The target is a DUF2969 family protein from an unclassified Streptococcus.

Target sequence: MTKQEALEIIKNENLKVNWFNSHPVEENEMVIEQKEEFYNVYGTDERAAILGIVETFNSLSEALENLIYRARL

Starting antibody Fv, numbered sequentially along its heavy (H:) and light (L:) chains: VH: EVQLVESGGGVVQPGRSLRLSCAASEFTFSDHNMHWVRQAPGKGLEWVALIYSDGSRKYYADSVKGRFTISRDNSKNTLYLQMNSLRAEDTAVYYCARDNSEDPWRPGHMDVWGQGTTVTVSS VL: EIVMTQSPAFMSATPGDKVNISCKASQDVHSFVNWYQQKPGEAAIFIIQEASTLAPGISPRFSGSGYGTDFTLTINNIESEDAAYYFCLQIYSAFMTFGGGTKVEIK

Co-folded model of the target and the binder:
Amino acid sequence: MTKQEALEIIKNENLKVNWFNSHPVEENEMVIEQKEEFYNVYGTDERAAILGIVETFNSLSEALENLIYRARL
Amino acid sequence: EVQLVESGGGVVQPGRSLRLSCAASEFTFSDHNMHWVRQAPGKGLEWVALIYSDGSRKYYADSVKGRFTISRDNSKNTLYLQMNSLRAEDTAVYYCARDNSEDPWRPGHMDVWGQGTTVTVSS
Amino acid sequence: EIVMTQSPAFMSATPGDKVNISCKASQDVHSFVNWYQQKPGEAAIFIIQEASTLAPGISPRFSGSGYGTDFTLTINNIESEDAAYYFCLQIYSAFMTFGGGTKVEIK
């Protein structure tokens, strides 16, 4: 999955995603961010705290697939 | 020059309400996110609330959530803080602050502060 | 809630000293930490943006560094007018939090 493909899905399905720290971490959203050579994906609760576990990927494509799958739930 | 003037502070009993106002002048108020920050006597700064420039998003510190409501009237260039169910620990100087981040989606760039208004909650 | 822990709580310095103030976050906040100066009885002044960018009009004696969880405000060649409280603020979350503050006194 490419960045462009993911952004189209996010827009078309109105998914609540924080795209690479484009805004402060907010409540009830999926976050994708880059830390060094890795990508982190996590969800947030009603207080913008990490909900569950932060998943880390070496591959942007795998990170984006995980992000979209979890944002749809 | 850019000015923020707080008003509405006073001495009140626990459980009562107050409404603070912050009058803005000499800048386009509707272009800026706004904050309330408080400081208890002899203590550090505590961020209280944020409202986005169009009023669409509001965020509160845990200590005030459910009791305080931030709002704005862009036609009157005025920021408000409705404070309900006041407690002794709400005693503080309350500052309004303008956010002037170059990135409007990243607030926290409080470049202009008012002189503050004092709220005392005492039985 | 993201907790910002400042150290030391208090320090005394001599004019000309280099002073370092630490701020540690309870989780990774990347570079999203601002710094404020507050003199007694006054409103705060914005001094450092996003860990390291000096705010407009602020003396270049101030600098900031850090990434992730560990942040430092540095005051080079400290002067008597730098006596103040210094606060870090994390802006990584929409639910912002200040550090507890560091009081700097000049002898």

Every structure and binding outcome here comes from computation, not experiment.

Trial 1 pairs H:Y52N with L:Y92W and is computed to be strongly unfavorable. No reliable binding pose emerges. H:Y52 only grazes the target, whereas L:Y92 packs on target V25 and hydrogen-bonds to E33 and Y42. Tryptophan lacks the tyrosine hydroxyl and needs more room, though either edit could be responsible.

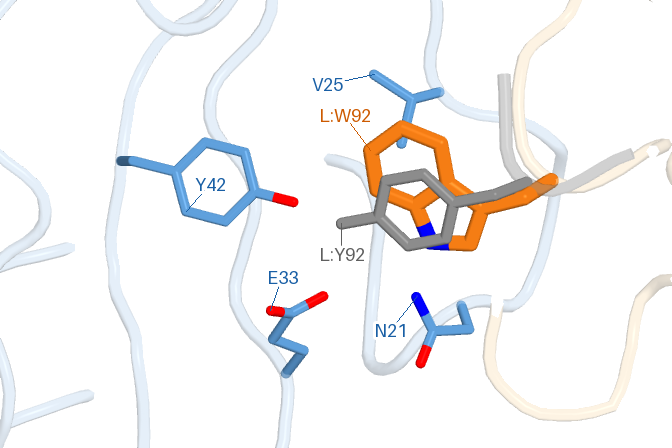
L:Y92W beside target N21, V25, E33 and Y42, with the old side chain gray, the new one orange and the target blue. Here and below, any dashes link polar atoms that lie close in one sampled model; a bond that most other predictions lack is treated as absent in the text.

Trial 2, H:D103Y with H:R106S, is predicted to be severely deleterious. H:D103 merely brushes target S22, but H:R106 hydrogen-bonds to the N21 backbone and lies against H23 and P24. Serine's short reach may explain why the pose becomes uncertain.

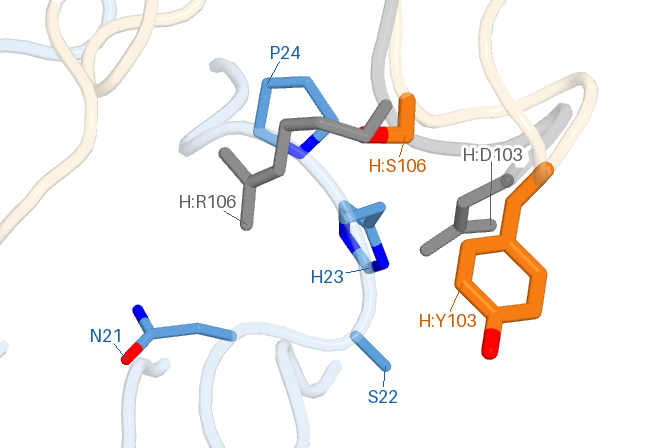
H:R106S and H:D103Y, overlaid on the incumbent's pose, near target N21, S22, H23 and P24.

Trial 3 combines H:W105L and L:H30Q and is predicted to be neutral, so the incumbent stays. Leucine skims target S22 to P24 just as tryptophan did. L:Q30 keeps the hydrogen bond to target N21 and trades packing on E33 for hydrogen bonding, while L:D28 stops packing on K35.

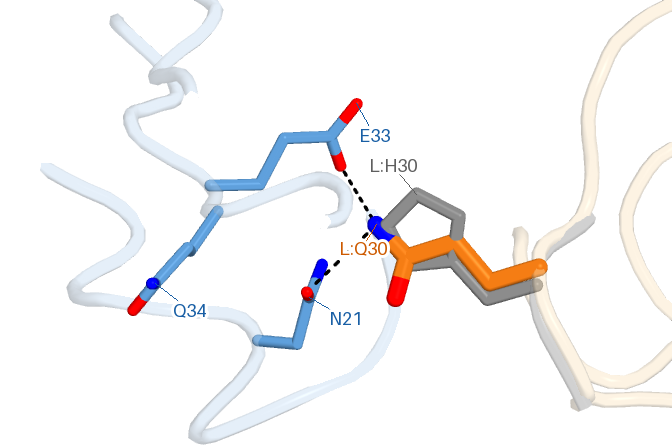
L:H30Q near target N21, E33 and Q34.

With H:Y59N alone in trial 4, the modelled interface improves, and this design becomes the incumbent. The tyrosine hydrogen-bonds to target E26 and E27 and packs on E26; asparagine makes no lasting contact. H:R57 and L:A94 now pack on E26, suggesting that removing the ring lets its neighbors settle against this acidic loop.

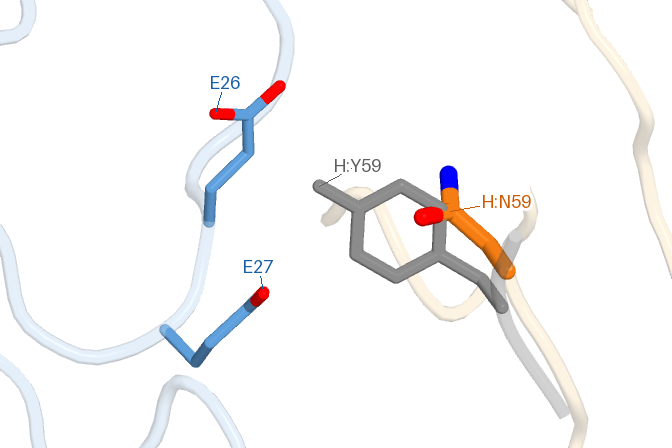
H:Y59N near target E26 and E27.

Trial 5, L:D28Y plus L:F32Y, is expected to be a much weaker binder, with no dependable pose. The first edit removes the charge behind a salt bridge to target K35. The second adds a hydroxyl to a ring that packs on target N21, possibly crowding it.

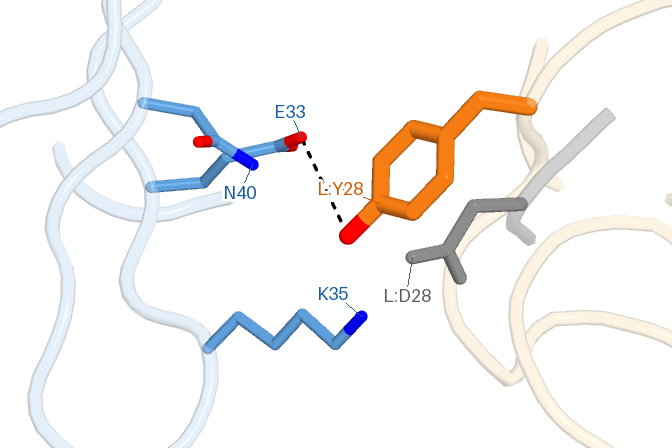
L:D28Y near target E33, K35 and N40.

Trial 6 introduces H:Y52L and H:R106G, and the modelled interface deteriorates sharply. The antibody cannot be placed with confidence. Glycine offers nothing to replace the arginine's contacts with target N21, H23 and P24, and may loosen CDR-H3, although the loss of H:Y52 could also contribute.

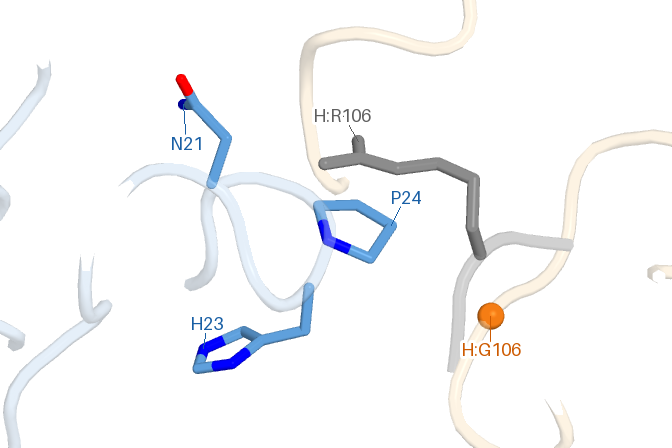
H:R106G, overlaid on the incumbent's pose, near target N21, H23 and P24.

In trial 7, L:H30Y with L:S93P is computed to be highly unfavorable and yields no credible pose. In the incumbent, L:H30 packs on and hydrogen-bonds to target E33, where tyrosine may be too large. L:S93 has little contact itself, but proline could distort the backbone between L:Y92 and L:A94, which both hydrogen-bond to the backbone of target V25.

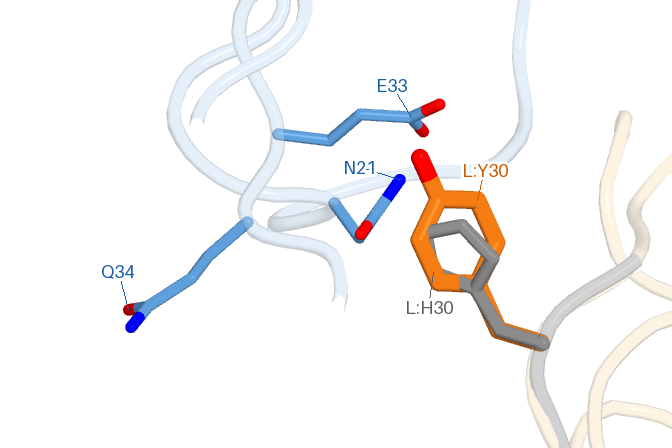
L:H30Y, overlaid on the incumbent's pose, near target N21, E33 and Q34.

Trial 8 brings L:H30N and L:F95Y, a pair predicted to be beneficial and carried forward. L:N30 hydrogen-bonds to target N21 and K35 as well as E33, as suits an amide that both donates and accepts. L:Y95 gives up packing on target R47, keeps A48 and gains a hydrogen bond to E27. Either edit, or both, may account for the gain.

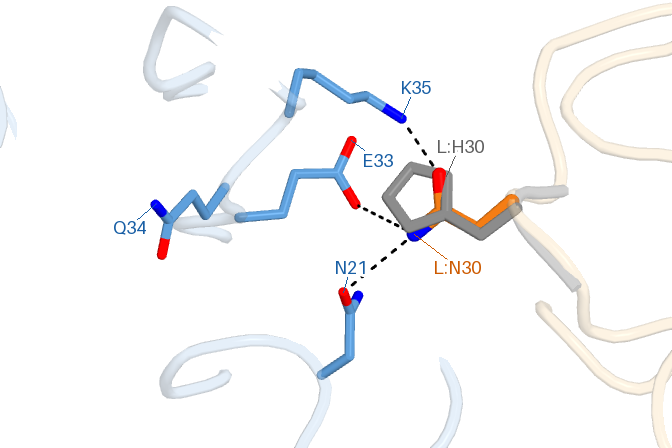
L:H30N near target N21, E33, Q34 and K35.

For trial 9, H:R57L with L:S93I, the modelled interface deteriorates badly and the pose is unresolved. H:R57 forms salt bridges with target E26 and E27, which leucine cannot do. Isoleucine also adds branched bulk near target P24, V25 and A48.

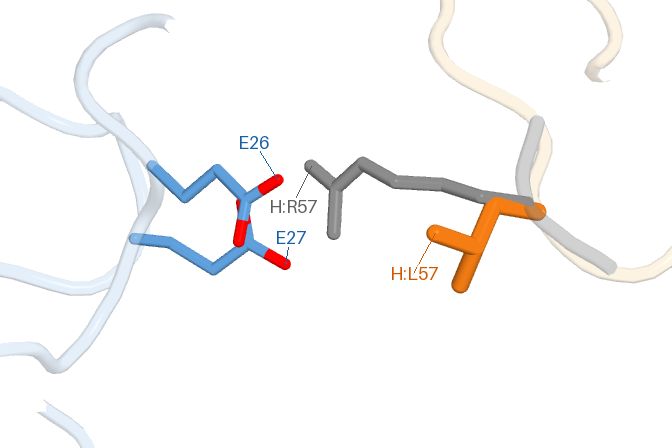
H:R57L, overlaid on the incumbent's pose, near target E26 and E27.

Trial 10 makes H:R106T and L:F32V and is expected to be a far weaker binder. Both original residues contact target N21, the arginine through a hydrogen bond and the phenylalanine through packing. Shortening both plausibly leaves N21 poorly supported, and no convincing pose remains.

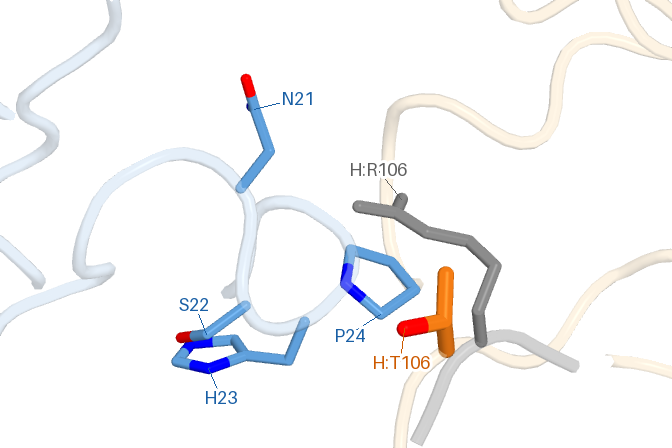
H:R106T near target N21, S22, H23 and P24.

L:Y92A, the sole edit in trial 11, is predicted to be deleterious. The backbone hydrogen bond to target V25 survives, but the packing on V25 and the hydrogen bonds to E33 and Y42 disappear. L:N30 also loses target N21, and a regained salt bridge from H:D62 to target R47 does not compensate. The tyrosine side chain therefore appears to matter in its own right.

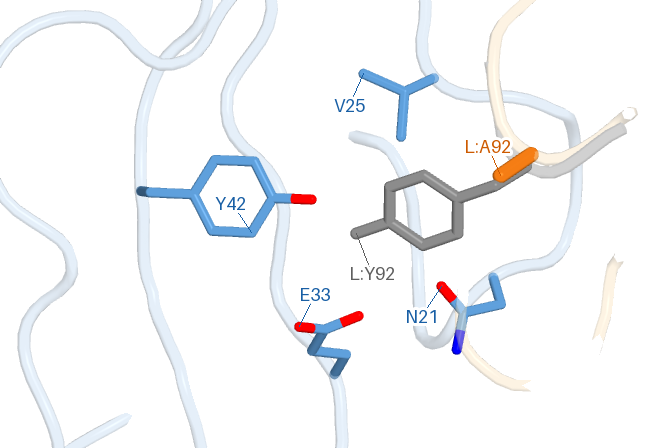
L:Y92A near target N21, V25, E33 and Y42.

Trial 12, L:N30R with L:Y95H, is computed to be very unfavorable, leaving no trustworthy pose. Arginine puts a long, positive side chain where a compact amide bonds to target N21, E33 and K35, and may be repelled by the lysine. Histidine may fall short of target E27.

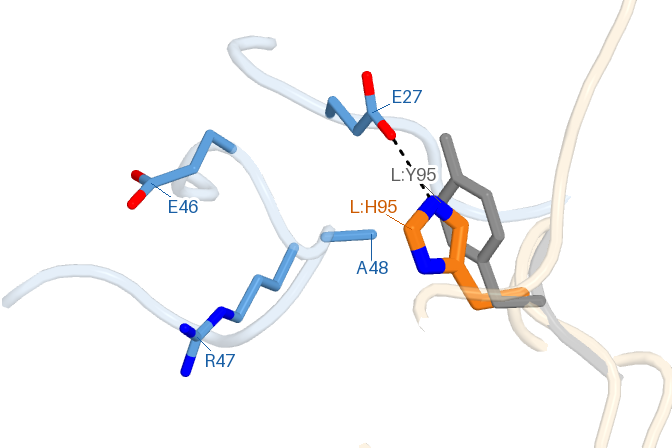
L:Y95H near target E27, E46, R47 and A48.

Trial 13 couples H:Y52R with L:Y92F and is predicted to be strongly deleterious. Phenylalanine lacks the hydroxyl for bonding to target E33 and Y42. Yet the pose becomes unreliable here and survives L:Y92A, which casts suspicion on H:Y52R. The tyrosine's slight contact with target P24 does not explain such sensitivity.

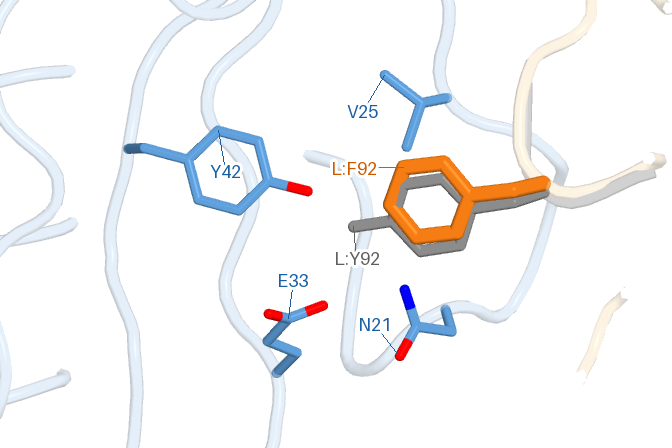
L:Y92F near target N21, V25, E33 and Y42.

Trial 14, L:F32K with L:Y95F, is expected to be a much weaker binder. L:K32 makes no sustained contact where the ring packed on target N21. L:F95 loses the hydrogen bond to E27 and packs on R47 and A48, while H:D62 again pairs with R47. Earlier incumbents tolerate L:F95, so the lysine is the likelier cause.

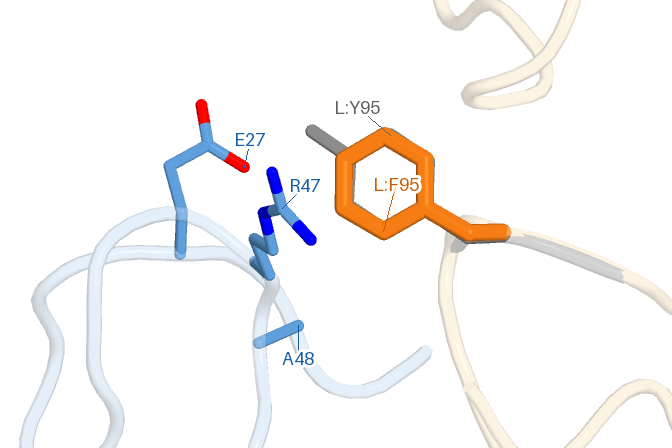
L:Y95F near target E27, R47 and A48.

Trial 15 combines H:W105A and L:I91T, is computed to be favorable and replaces the incumbent. Both positions remain marginal, H:105 beside target S22 to P24 and L:91 beside P24. H:R106 gains packing on S22, perhaps because smaller neighbors give it room, but the two edits cannot be separated.

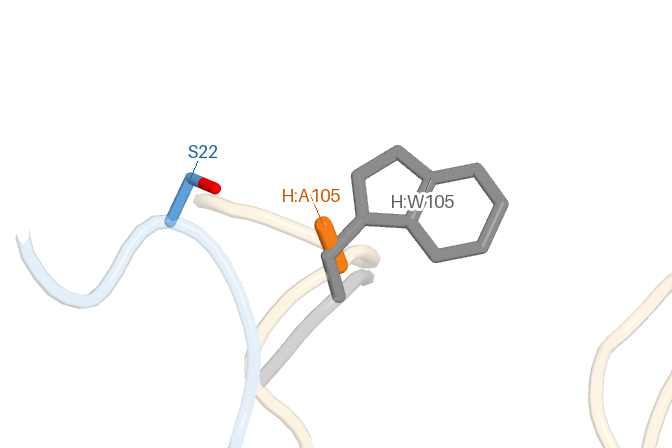
H:W105A near target S22.

This last design is the best overall, carrying H:Y59N, H:W105A, L:H30N, L:I91T and L:F95Y. Its interface is modelled with confidence, and it is expected to be a much stronger binder than the start.

Final sequence: VH: EVQLVESGGGVVQPGRSLRLSCAASEFTFSDHNMHWVRQAPGKGLEWVALIYSDGSRKNYADSVKGRFTISRDNSKNTLYLQMNSLRAEDTAVYYCARDNSEDPARPGHMDVWGQGTTVTVSS VL: EIVMTQSPAFMSATPGDKVNISCKASQDVNSFVNWYQQKPGEAAIFIIQEASTLAPGISPRFSGSGYGTDFTLTINNIESEDAAYYFCLQTYSAYMTFGGGTKVEIK

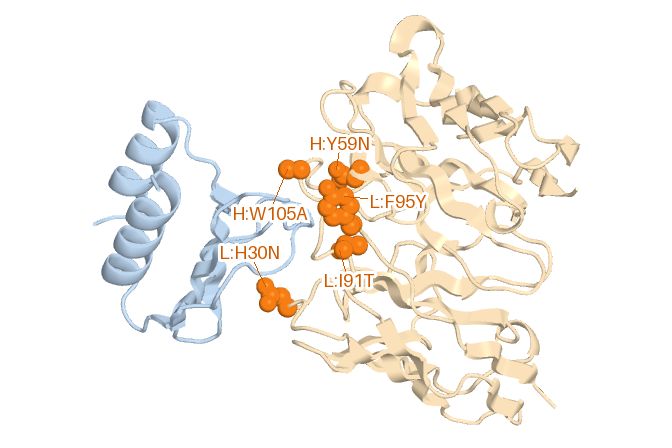
The final complex, with the target pale blue, the binder pale orange and side chains that differ from the start as orange spheres.

The predictions favor a binder that grips the target loop from N21 to E27 and reaches the strand residues E33, K35 and Y42. Tyrosine at L:92 has the most direct support, packing on V25 and bonding to E33 and Y42, while its backbone and that of L:A94 pair with V25. A small side chain at H:59, as tested with asparagine, is preferred to tyrosine.

On the weaker evidence of paired edits, the models favor arginine at H:57 for target E26 and E27, arginine at H:106 along N21 to P24, and phenylalanine at L:32 against N21. They also favor aspartate at L:28 for K35, a compact amide at L:30 among N21, E33 and K35, tyrosine at L:95 for E27 and A48, and smaller residues at H:105 and L:91.

The changes to avoid, by these predictions, are shortening either arginine, removing the L:92 ring and placing tyrosine or arginine at L:30. H:Y52 and L:S93 are also best left alone: despite their slight contact, every pair of edits involving either is computed to be strongly unfavorable.